# Fitting a nanobody to a transthyretin-like domain

How does a binder cover a surface that is greasy in one place and charged right beside it? This site, on a transthyretin/hydroxyisourate hydrolase domain-containing protein from Alphaproteobacteria, posed that problem. It mixed leucine, isoleucine and tryptophan with histidines, arginines, aspartates and glycine-containing loops, so any polar group that the binder covered needed a partner to replace water. All structures and outcomes here came from a prediction model, and none was measured in an assay.

Target sequence: MAVVSSHTLNGVDGTHAGGIAVSLRNLNTGETLFDTAMDDGGRLVQDIAEDLIDPAAKYELVFGTGAYWQARDITRSGAQIMDEVVVRFAMPNAAARYHIPVILSPNSYSIWWSGE

Starting nanobody (VHH): QVQLVESGGGLVQAGGSLRLSCAASGRTSGIDVMGWFRQAPGKEREFVAAIILAIGDTYYADSVKGRFTISRDNAKNTVYLQMNSLKPEDTAVYYCAAKDLWSDDDDDDDDIYWGQGTQVTVSS

Predicted starting complex, target first:
């Protein structure tokens, strides 16, 4: 069982960024492993059966961040051109935990893996 | 649990500088982000600055951008807030915050550890 988890944070006001659409796709097969939303606390935890994970495949975790900023009616410098934040990564251990948190700003983001 | 201890607050004239420190102790290995919030009399607590401990990326509220700098010393589990060009509207109690992104429950308020606060007063 692998675990894909995340936490989305608002880098403008320091709050949890809840309700953001989030999905995971296997790029080699086109299979969607989950398609859901961050909870009210901006958290995601998804257990994935080991037999659904190909250690040689590439995956994309996609956050639908544009709608989040649109709903907040924020002041920004420039046009909103980032409607999604996407991380492409591999899961070489089909039984590992992959925690990928994100801090979001209107025109930038930080995303990292904690390496446990 | 995590304990946060702030220091460095005080009284300063407008245009002056202060440096706040926040030392984290206890079970700190799960803390990904540390930062500062402030609360002025009669106002809600507001975000000031944050730093991602692992990678050093920083975030600032618009009201302090360019004047305040957050930094870290991971060996000491400490973050600092250098406050320059202080204004009377910066007067507030400043709270250190630490966010545990590894929380195992659904209770959002339990993810944030708070210090007791340090008073900053900027005289005109």
């Amino acid at each position: 069982m692998a675990v894909v988890s995340s936490h989305t944070l608002n880098g403008v006001d320091g709050t949890h960024a809840g309700g953001i659409a989030v999905s995971l796709r296997n790029l080699n097969t086109g299979e969607t492993l989950f398609d859901t939303a961050m909870d009210d606390g901006g958290r995601l935890v998804q257990d994935i059966a080991e037999d659904l994970i190909d250690p040689a495949a590439k995956y994309e975790l996609v956050f639908g961040t544009g709608a989040y900023w649109q709903a907040r009616d924020i002041t920004r410098s420039g046009a909103q051109i980032m409607d999604e934040v996407v991380v492409r990564f591999a899961m070489p251990n089909a039984a590992a935990r992959y925690h990928i948190p994100v801090i979001l700003s209107p025109n930038s983001y930080s995303i990292w893996w904690s390496g446990e | 649990q995590v304990q946060l201890v702030e220091s460095g607050g005080g009284l300063v004239q407008a245009g002056g500088s202060l440096r706040l420190s926040c030392a984290a102790s206890g079970r700190t290995s799960g803390i990904d982000v540390m930062g500062w919030f402030r609360q002025a009399p009669g106002k809600e607590r507001e975000f000031v600055a944050a730093i991602i401990l692992a990678i050093g990326d920083t975030y600032y509220a618009d009201s302090v951008k360019g004047r305040f700098t957050i930094s870290r010393d991971n060996a000491k589990n400490t973050v600092y807030l250098q406050m320059n060009s202080l204004k009377p509207e910066d007067t507030a109690v400043y709270y250190c915050a630490a966010k545990d992104l590894w929380s195992d429950d659904d209770d959002d308020d339990d993810d944030i550890y708070w210090g007791q606060g340090t008073q900053v007063t900027v005289s005109s």

Residues are numbered sequentially along each chain, without an antibody numbering scheme.

In the starting model, the nanobody's CDR1 and CDR2 gathered around the target's Trp112 and Ile103. Framework residues Phe37 and Phe47 lay against the target loop running from Val12 to Gly14, and an aspartate-rich CDR3 reached the target's Leu9, His99 and Arg43. Each variant added one mutation to the running best and was compared with it.

## Ile55 to Leu

Changing Ile55 to Leu in CDR2 gave a poorer predicted binder. The isoleucine had rested against the target's Trp112, whereas the variant could not be placed reliably on the target. The two residues are isomers, which suggested that the position of the branch mattered, though no new contacts were available to check this.

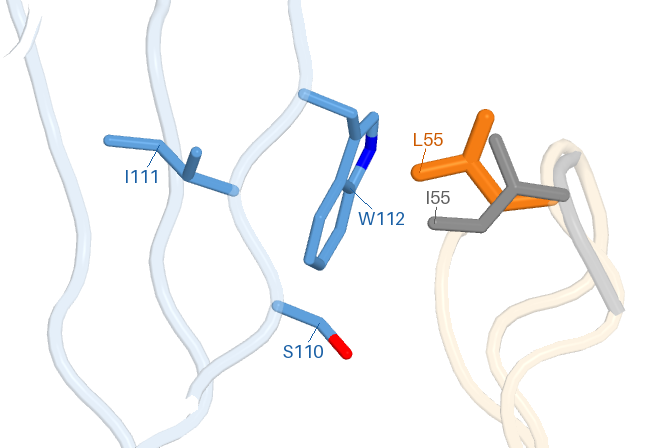
Ile55 to Leu, laid onto the earlier pose near target Ser110, Ile111 and Trp112, with the old side chain gray, the new one orange and target residues blue. Dashes in these pictures mark polar contacts in a single prediction; only those that persist from model to model count as bonds in the text.

## Tyr59 to Val

With Tyr59 to Val, also in CDR2, the design was far inferior by the score. The tyrosine had touched the target's Gly11, Ile103 and Ser110, and hydrogen bonded to Ser110, including its backbone. The model found no dependable arrangement for the variant. Valine has neither the ring's reach nor its hydroxyl, so it probably gave up packing and polar contacts together.

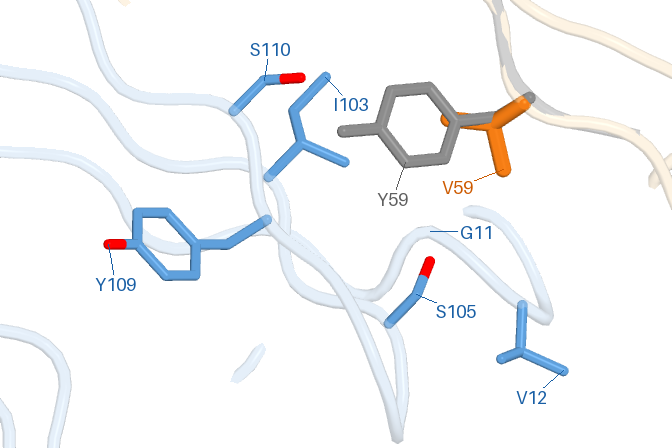
Tyr59 to Val, overlaid on the earlier pose with target Gly11, Ile103 and Ser110 among the residues drawn.

## Ala54 to Lys

Ala54 to Lys in CDR2 made a better predicted binder and became the running best. Alanine had made no consistent contact, but lysine hydrogen bonded to the backbone of the target's Trp113 and Gly115. Its long, amine-tipped chain plausibly suited the carbonyls of that loop. Elsewhere, the binder's Asp32 gained a hydrogen bond to target Ser114, its Trp102 met target Arg97, and its Asp106 formed a backbone hydrogen bond with target Arg43.

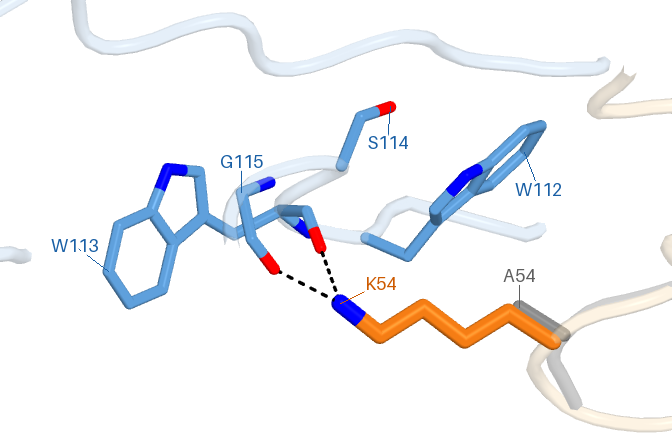
Ala54 to Lys beside the target segment from Trp112 to Gly115.

## Asp105 to Tyr

The variant carrying Asp105 to Tyr in CDR3 was inferior by the score. The aspartate had made a backbone hydrogen bond with the target's Arg43. Tyrosine found no lasting contact, and the neighboring binder residue, Asp106, lost its own bond to Arg43. The bulky ring may have changed the path of the loop.

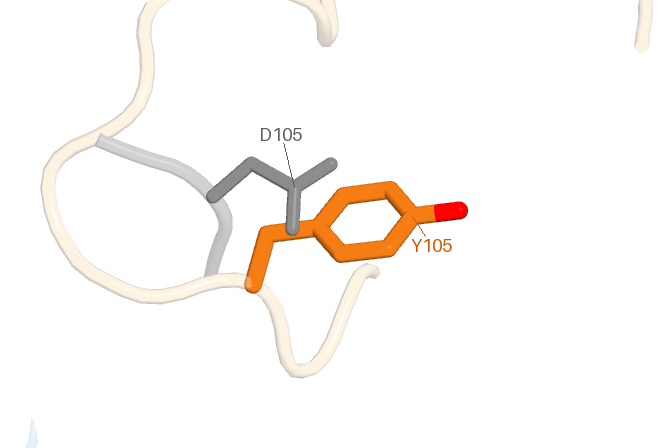
Asp105 to Tyr, with no target residue close enough to be drawn.

## Trp102 to Tyr

Replacing CDR3's Trp102 with Tyr produced a much poorer predicted binder. Tryptophan had lain against the target's Arg97, His99 and Ser114, with hydrogen bonds to Ser114's backbone and, through backbone, to Arg97. The tyrosine variant had no trustworthy bound structure. Aromatic character alone was evidently insufficient, perhaps because spanning those residues took the broader indole and its NH.

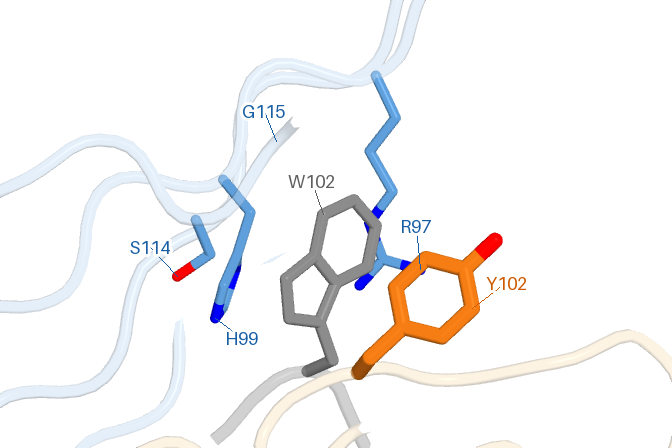
Trp102 to Tyr, laid onto the earlier pose near target Arg97, His99, Ser114 and Gly115.

## Ile55 to Val

Ile55 to Val left the design inferior by the score. This CDR2 side chain, now one carbon shorter, only grazed the target's Trp112. The binder's Asp32 moved against Trp112 but lost its bond to target Ser114, and two CDR3 backbone bonds to target Arg43 disappeared. Together with the leucine result, this suggested that both isoleucine's length and its branching counted.

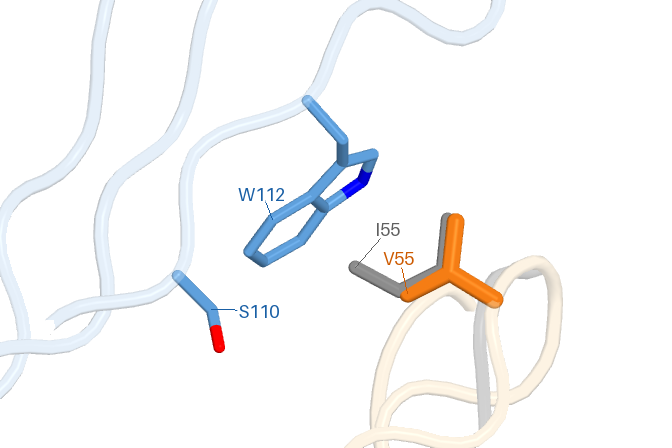
Ile55 to Val next to target Ser110 and Trp112.

## Asp106 to Leu

Asp106 to Leu in CDR3 yielded a poorer predicted binder. The aspartate had sat near the like-charged target Asp39 while making a backbone hydrogen bond with target Arg43. Leucine removed that repulsion but lost the bond, and merely brushed the target's Asp39, Arg43 and Val45. The bond from binder Asp32 to target Ser114 also went. Relieving the charge apparently did not repay these losses.

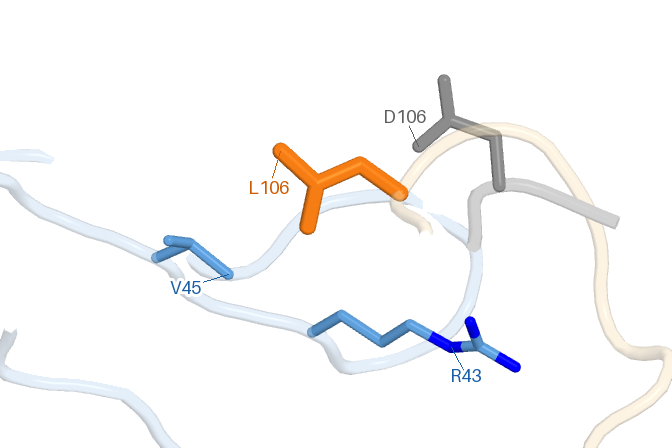
Asp106 to Leu near target Arg43 and Val45.

## Lys99 to Tyr

Lys99 to Tyr, at the base of CDR3, was far superior by the score and took over as the running best. Lysine had packed against the target's Leu9 and hydrogen bonded to its His16. Tyrosine kept the Leu9 contact and bonded instead to the backbone of target Gly14. The binder's Val33 also gained contact with target Ile103, and its Ile112 with target His16, although its Leu101 left target Pro101. A rigid ring with a polar tip probably suited this meeting of hydrophobic surface and exposed backbone.

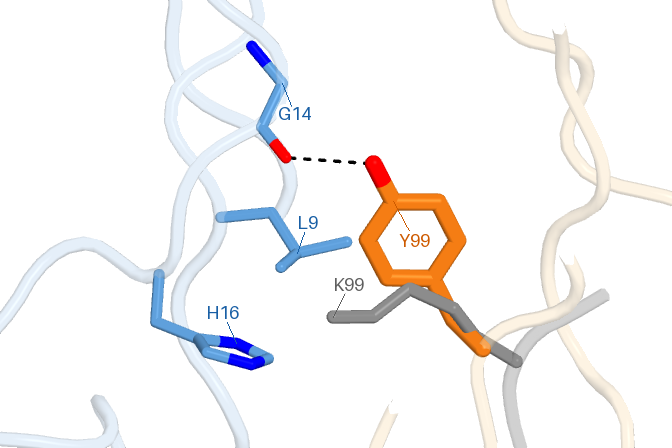
Lys99 to Tyr among target Leu9, Gly14 and His16.

## Tyr99 to Arg

Swapping Tyr99 for Arg made a far poorer predicted binder. Arginine kept both the packing on target Leu9 and the hydrogen bond to the backbone of target Gly14. The binder's Ile112 lost target His16, while its Leu101 regained target Pro101. These small shifts did not explain so large a drop, but a flexible, charged chain may have been costly to hold here.

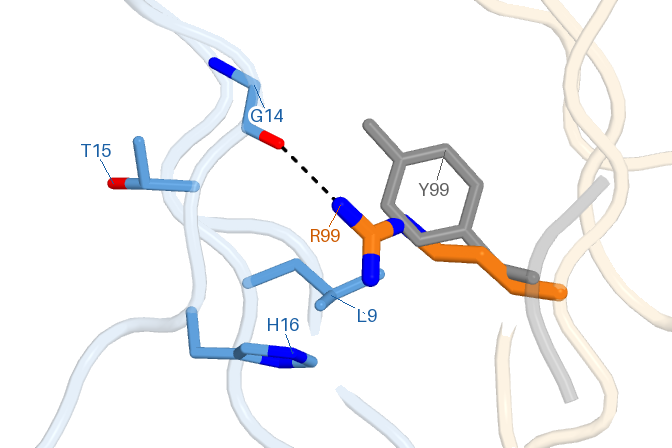
Tyr99 to Arg with target Leu9, Gly14, Thr15 and His16.

## Ile52 to Val

Ile52 to Val in CDR2 was about equal by the score, so the running best kept isoleucine. Both side chains packed against the target's Ile103 and Trp112, and in the variant the binder's Asp32 added a hydrogen bond to Trp112. Isoleucine's extra carbon seemed dispensable here.

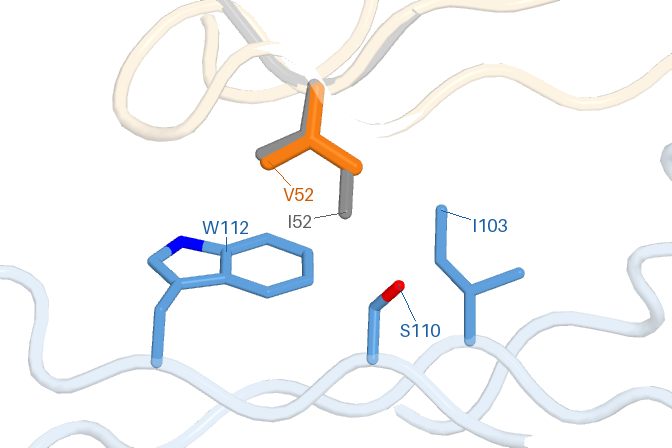
Ile52 to Val facing target Ile103, Ser110 and Trp112.

## Tyr99 to Met

Tyr99 to Met proved far inferior by the score. Methionine only skimmed the target's Leu9 and Gly14, without tyrosine's hydrogen bond. The binder's Val33 lost target Ile103 and its Ile112 lost target His16, despite gains between binder Tyr59 and the Ile103 backbone and between binder Leu101 and target Pro101. Since methionine is neutral, charge could not be the whole story at this position. Lysine, arginine and methionine all lacked the aromatic ring, the likeliest common explanation.

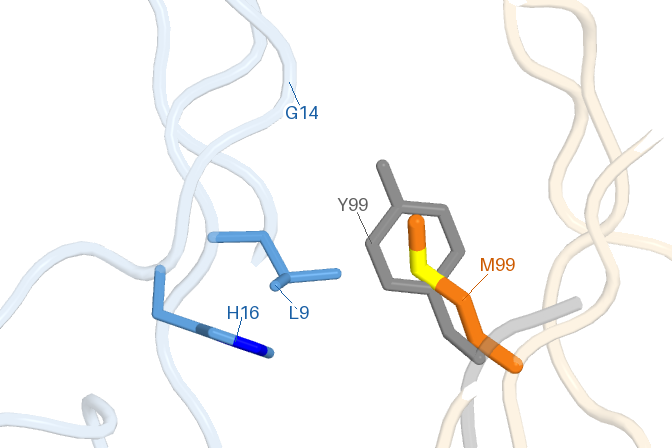
Tyr99 to Met beside target Leu9, Gly14 and His16.

## Asp32 to Glu

Lengthening Asp32 to Glu in CDR1 gave a better predicted binder, which became the running best. Aspartate had hydrogen bonded to the target's Ser114, while glutamate bonded to both Ser114 and Trp112. The binder's Tyr99 also settled against target Gly14, and its Leu101 regained target Pro101. With the charge unchanged, the extra methylene probably let the carboxylate reach both partners comfortably.

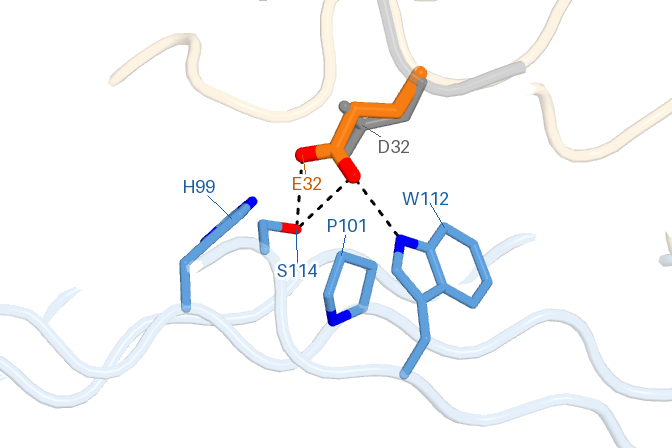
Asp32 to Glu near target His99, Pro101, Trp112 and Ser114.

## Ser103 to Lys

Ser103 to Lys in CDR3 was neither a better nor a poorer predicted binder, and was not kept. Serine and lysine alike made only glancing contact with the target's Arg43. A new positive charge near an arginine could have hurt, but the side chain probably had room to stay in solvent.

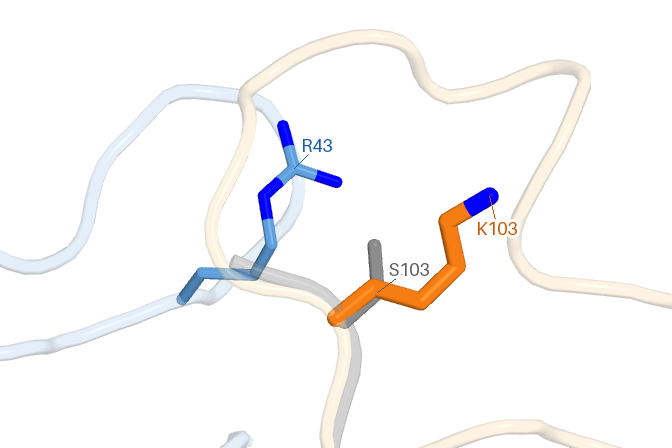
Ser103 to Lys alongside target Arg43.

## Ile52 to Met

Putting Met in place of Ile52 made the design far inferior by the score. Methionine kept the contacts with target Ile103 and Trp112 and added Ser110. However, three binder neighbors lost their packing: Val33 on Ile103, Ile55 on Trp112 and Asp57 on Ser110. The longer chain may have propped the surfaces apart, gaining a contact at its neighbors' expense.

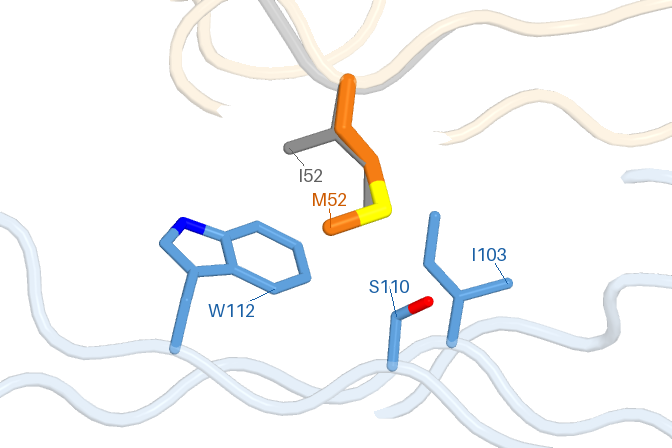
Ile52 to Met against target Ile103, Ser110 and Trp112.

## Asp100 to Asn

After Asp100 to Asn in CDR3, the design stood essentially level by the score, and aspartate was retained. Both residues scarcely reached the target's His7. Asparagine keeps the shape while removing the charge, so this charge appeared to contribute little.

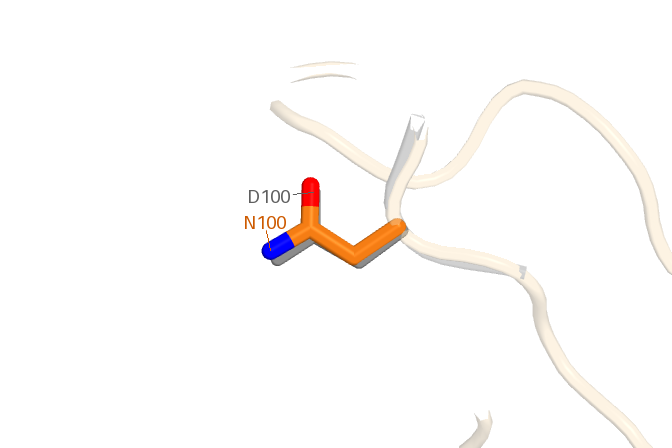
Asp100 to Asn, with no target residue near enough to be shown.

## Ile52 to Val, revisited

Ile52 to Val, now made alongside Glu32, again gave a comparable predicted binder and was not carried forward. Valine preserved the packing against the target's Ile103 and Trp112. Agreement in two backgrounds supported the view that either compact, beta-branched residue fitted.

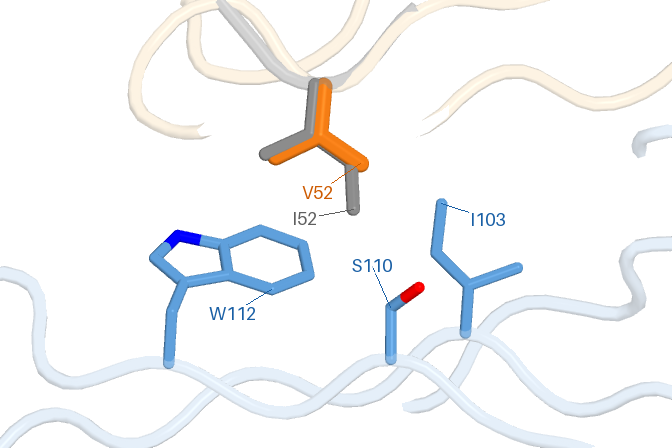
Ile52 to Val with target Ile103, Ser110 and Trp112.

## Val33 to Ala

Trimming Val33 to Ala in CDR1 resulted in a poorer predicted binder. Valine had touched three hydrophobic target residues, Leu9, Ile103 and Trp112, and alanine held none of them consistently. Removing two methyl groups likely left a gap in the middle of this patch.

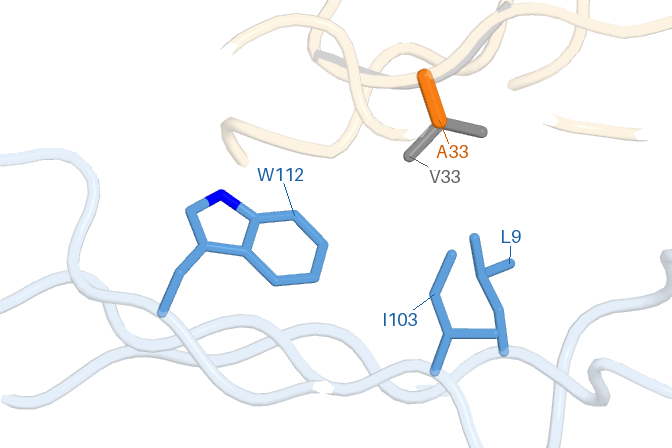
Val33 to Ala amid target Leu9, Ile103 and Trp112.

## Ile52 to Phe

Ile52 to Phe was far inferior by the score. Where isoleucine had fitted against the target's Ile103 and Trp112, the phenylalanine variant gave no credible binding geometry. Crowding was a reasonable inference, since valine had been tolerated here and the longer methionine had not.

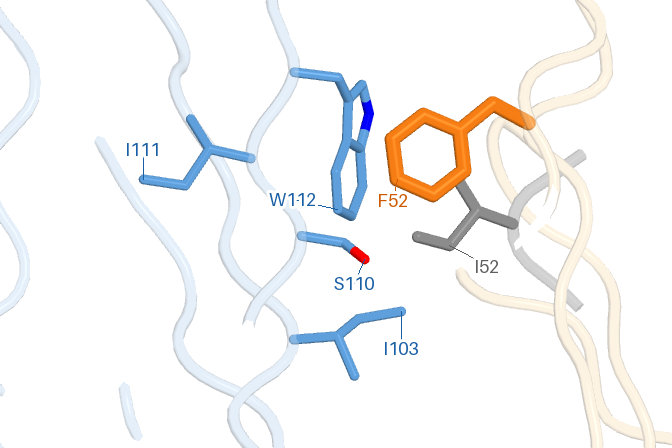
Ile52 to Phe, overlaid on the earlier pose near target Ile103, Ser110, Ile111 and Trp112.

## The resulting design and what the target wants

The overall best design combined Ala54 to Lys, Lys99 to Tyr and Asp32 to Glu. It was a far better predicted binder than the starting nanobody, and its interface was modelled with confidence.

Final sequence: QVQLVESGGGLVQAGGSLRLSCAASGRTSGIEVMGWFRQAPGKEREFVAAIILKIGDTYYADSVKGRFTISRDNAKNTVYLQMNSLKPEDTAVYYCAAYDLWSDDDDDDDDIYWGQGTQVTVSS

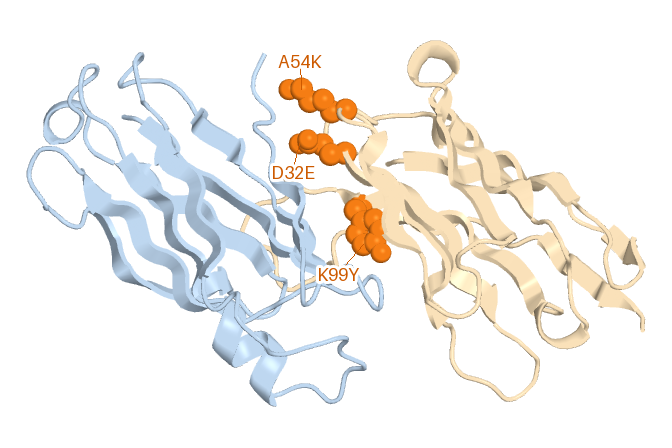
The whole final complex, with the target pale blue, the binder pale orange and the side chains that differ from the start as orange spheres.

The predictions favored closely fitted hydrophobic side chains over the target's Leu9, Ile103 and Trp112. On the binder, that meant valine at 33, isoleucine or valine at 52, and isoleucine at 55. Three binder aromatics were also preferred over every replacement tried: Tyr59 at target Ser110, Tyr99 between target Leu9 and Gly14, and Trp102 across target Arg97, His99 and Ser114. The binder's Phe37, Phe47 and Leu101 added packing but were never varied.

At the rim, the predictions favored polar side chains long enough to reach the target loop beginning at Trp112, namely glutamate at binder position 32 and lysine at 54. They also favored keeping the binder's Asp105 and Asp106 in the acidic stretch facing target Arg43, whereas binder positions 100 and 103 tolerated a change of charge. The changes to avoid on the binder, by these predictions, were extra length or bulk at 52, trimming 33 or 55, leucine at 55, smaller residues at 59 or 102, flexible chains at 99, and large uncharged side chains at 105 or 106.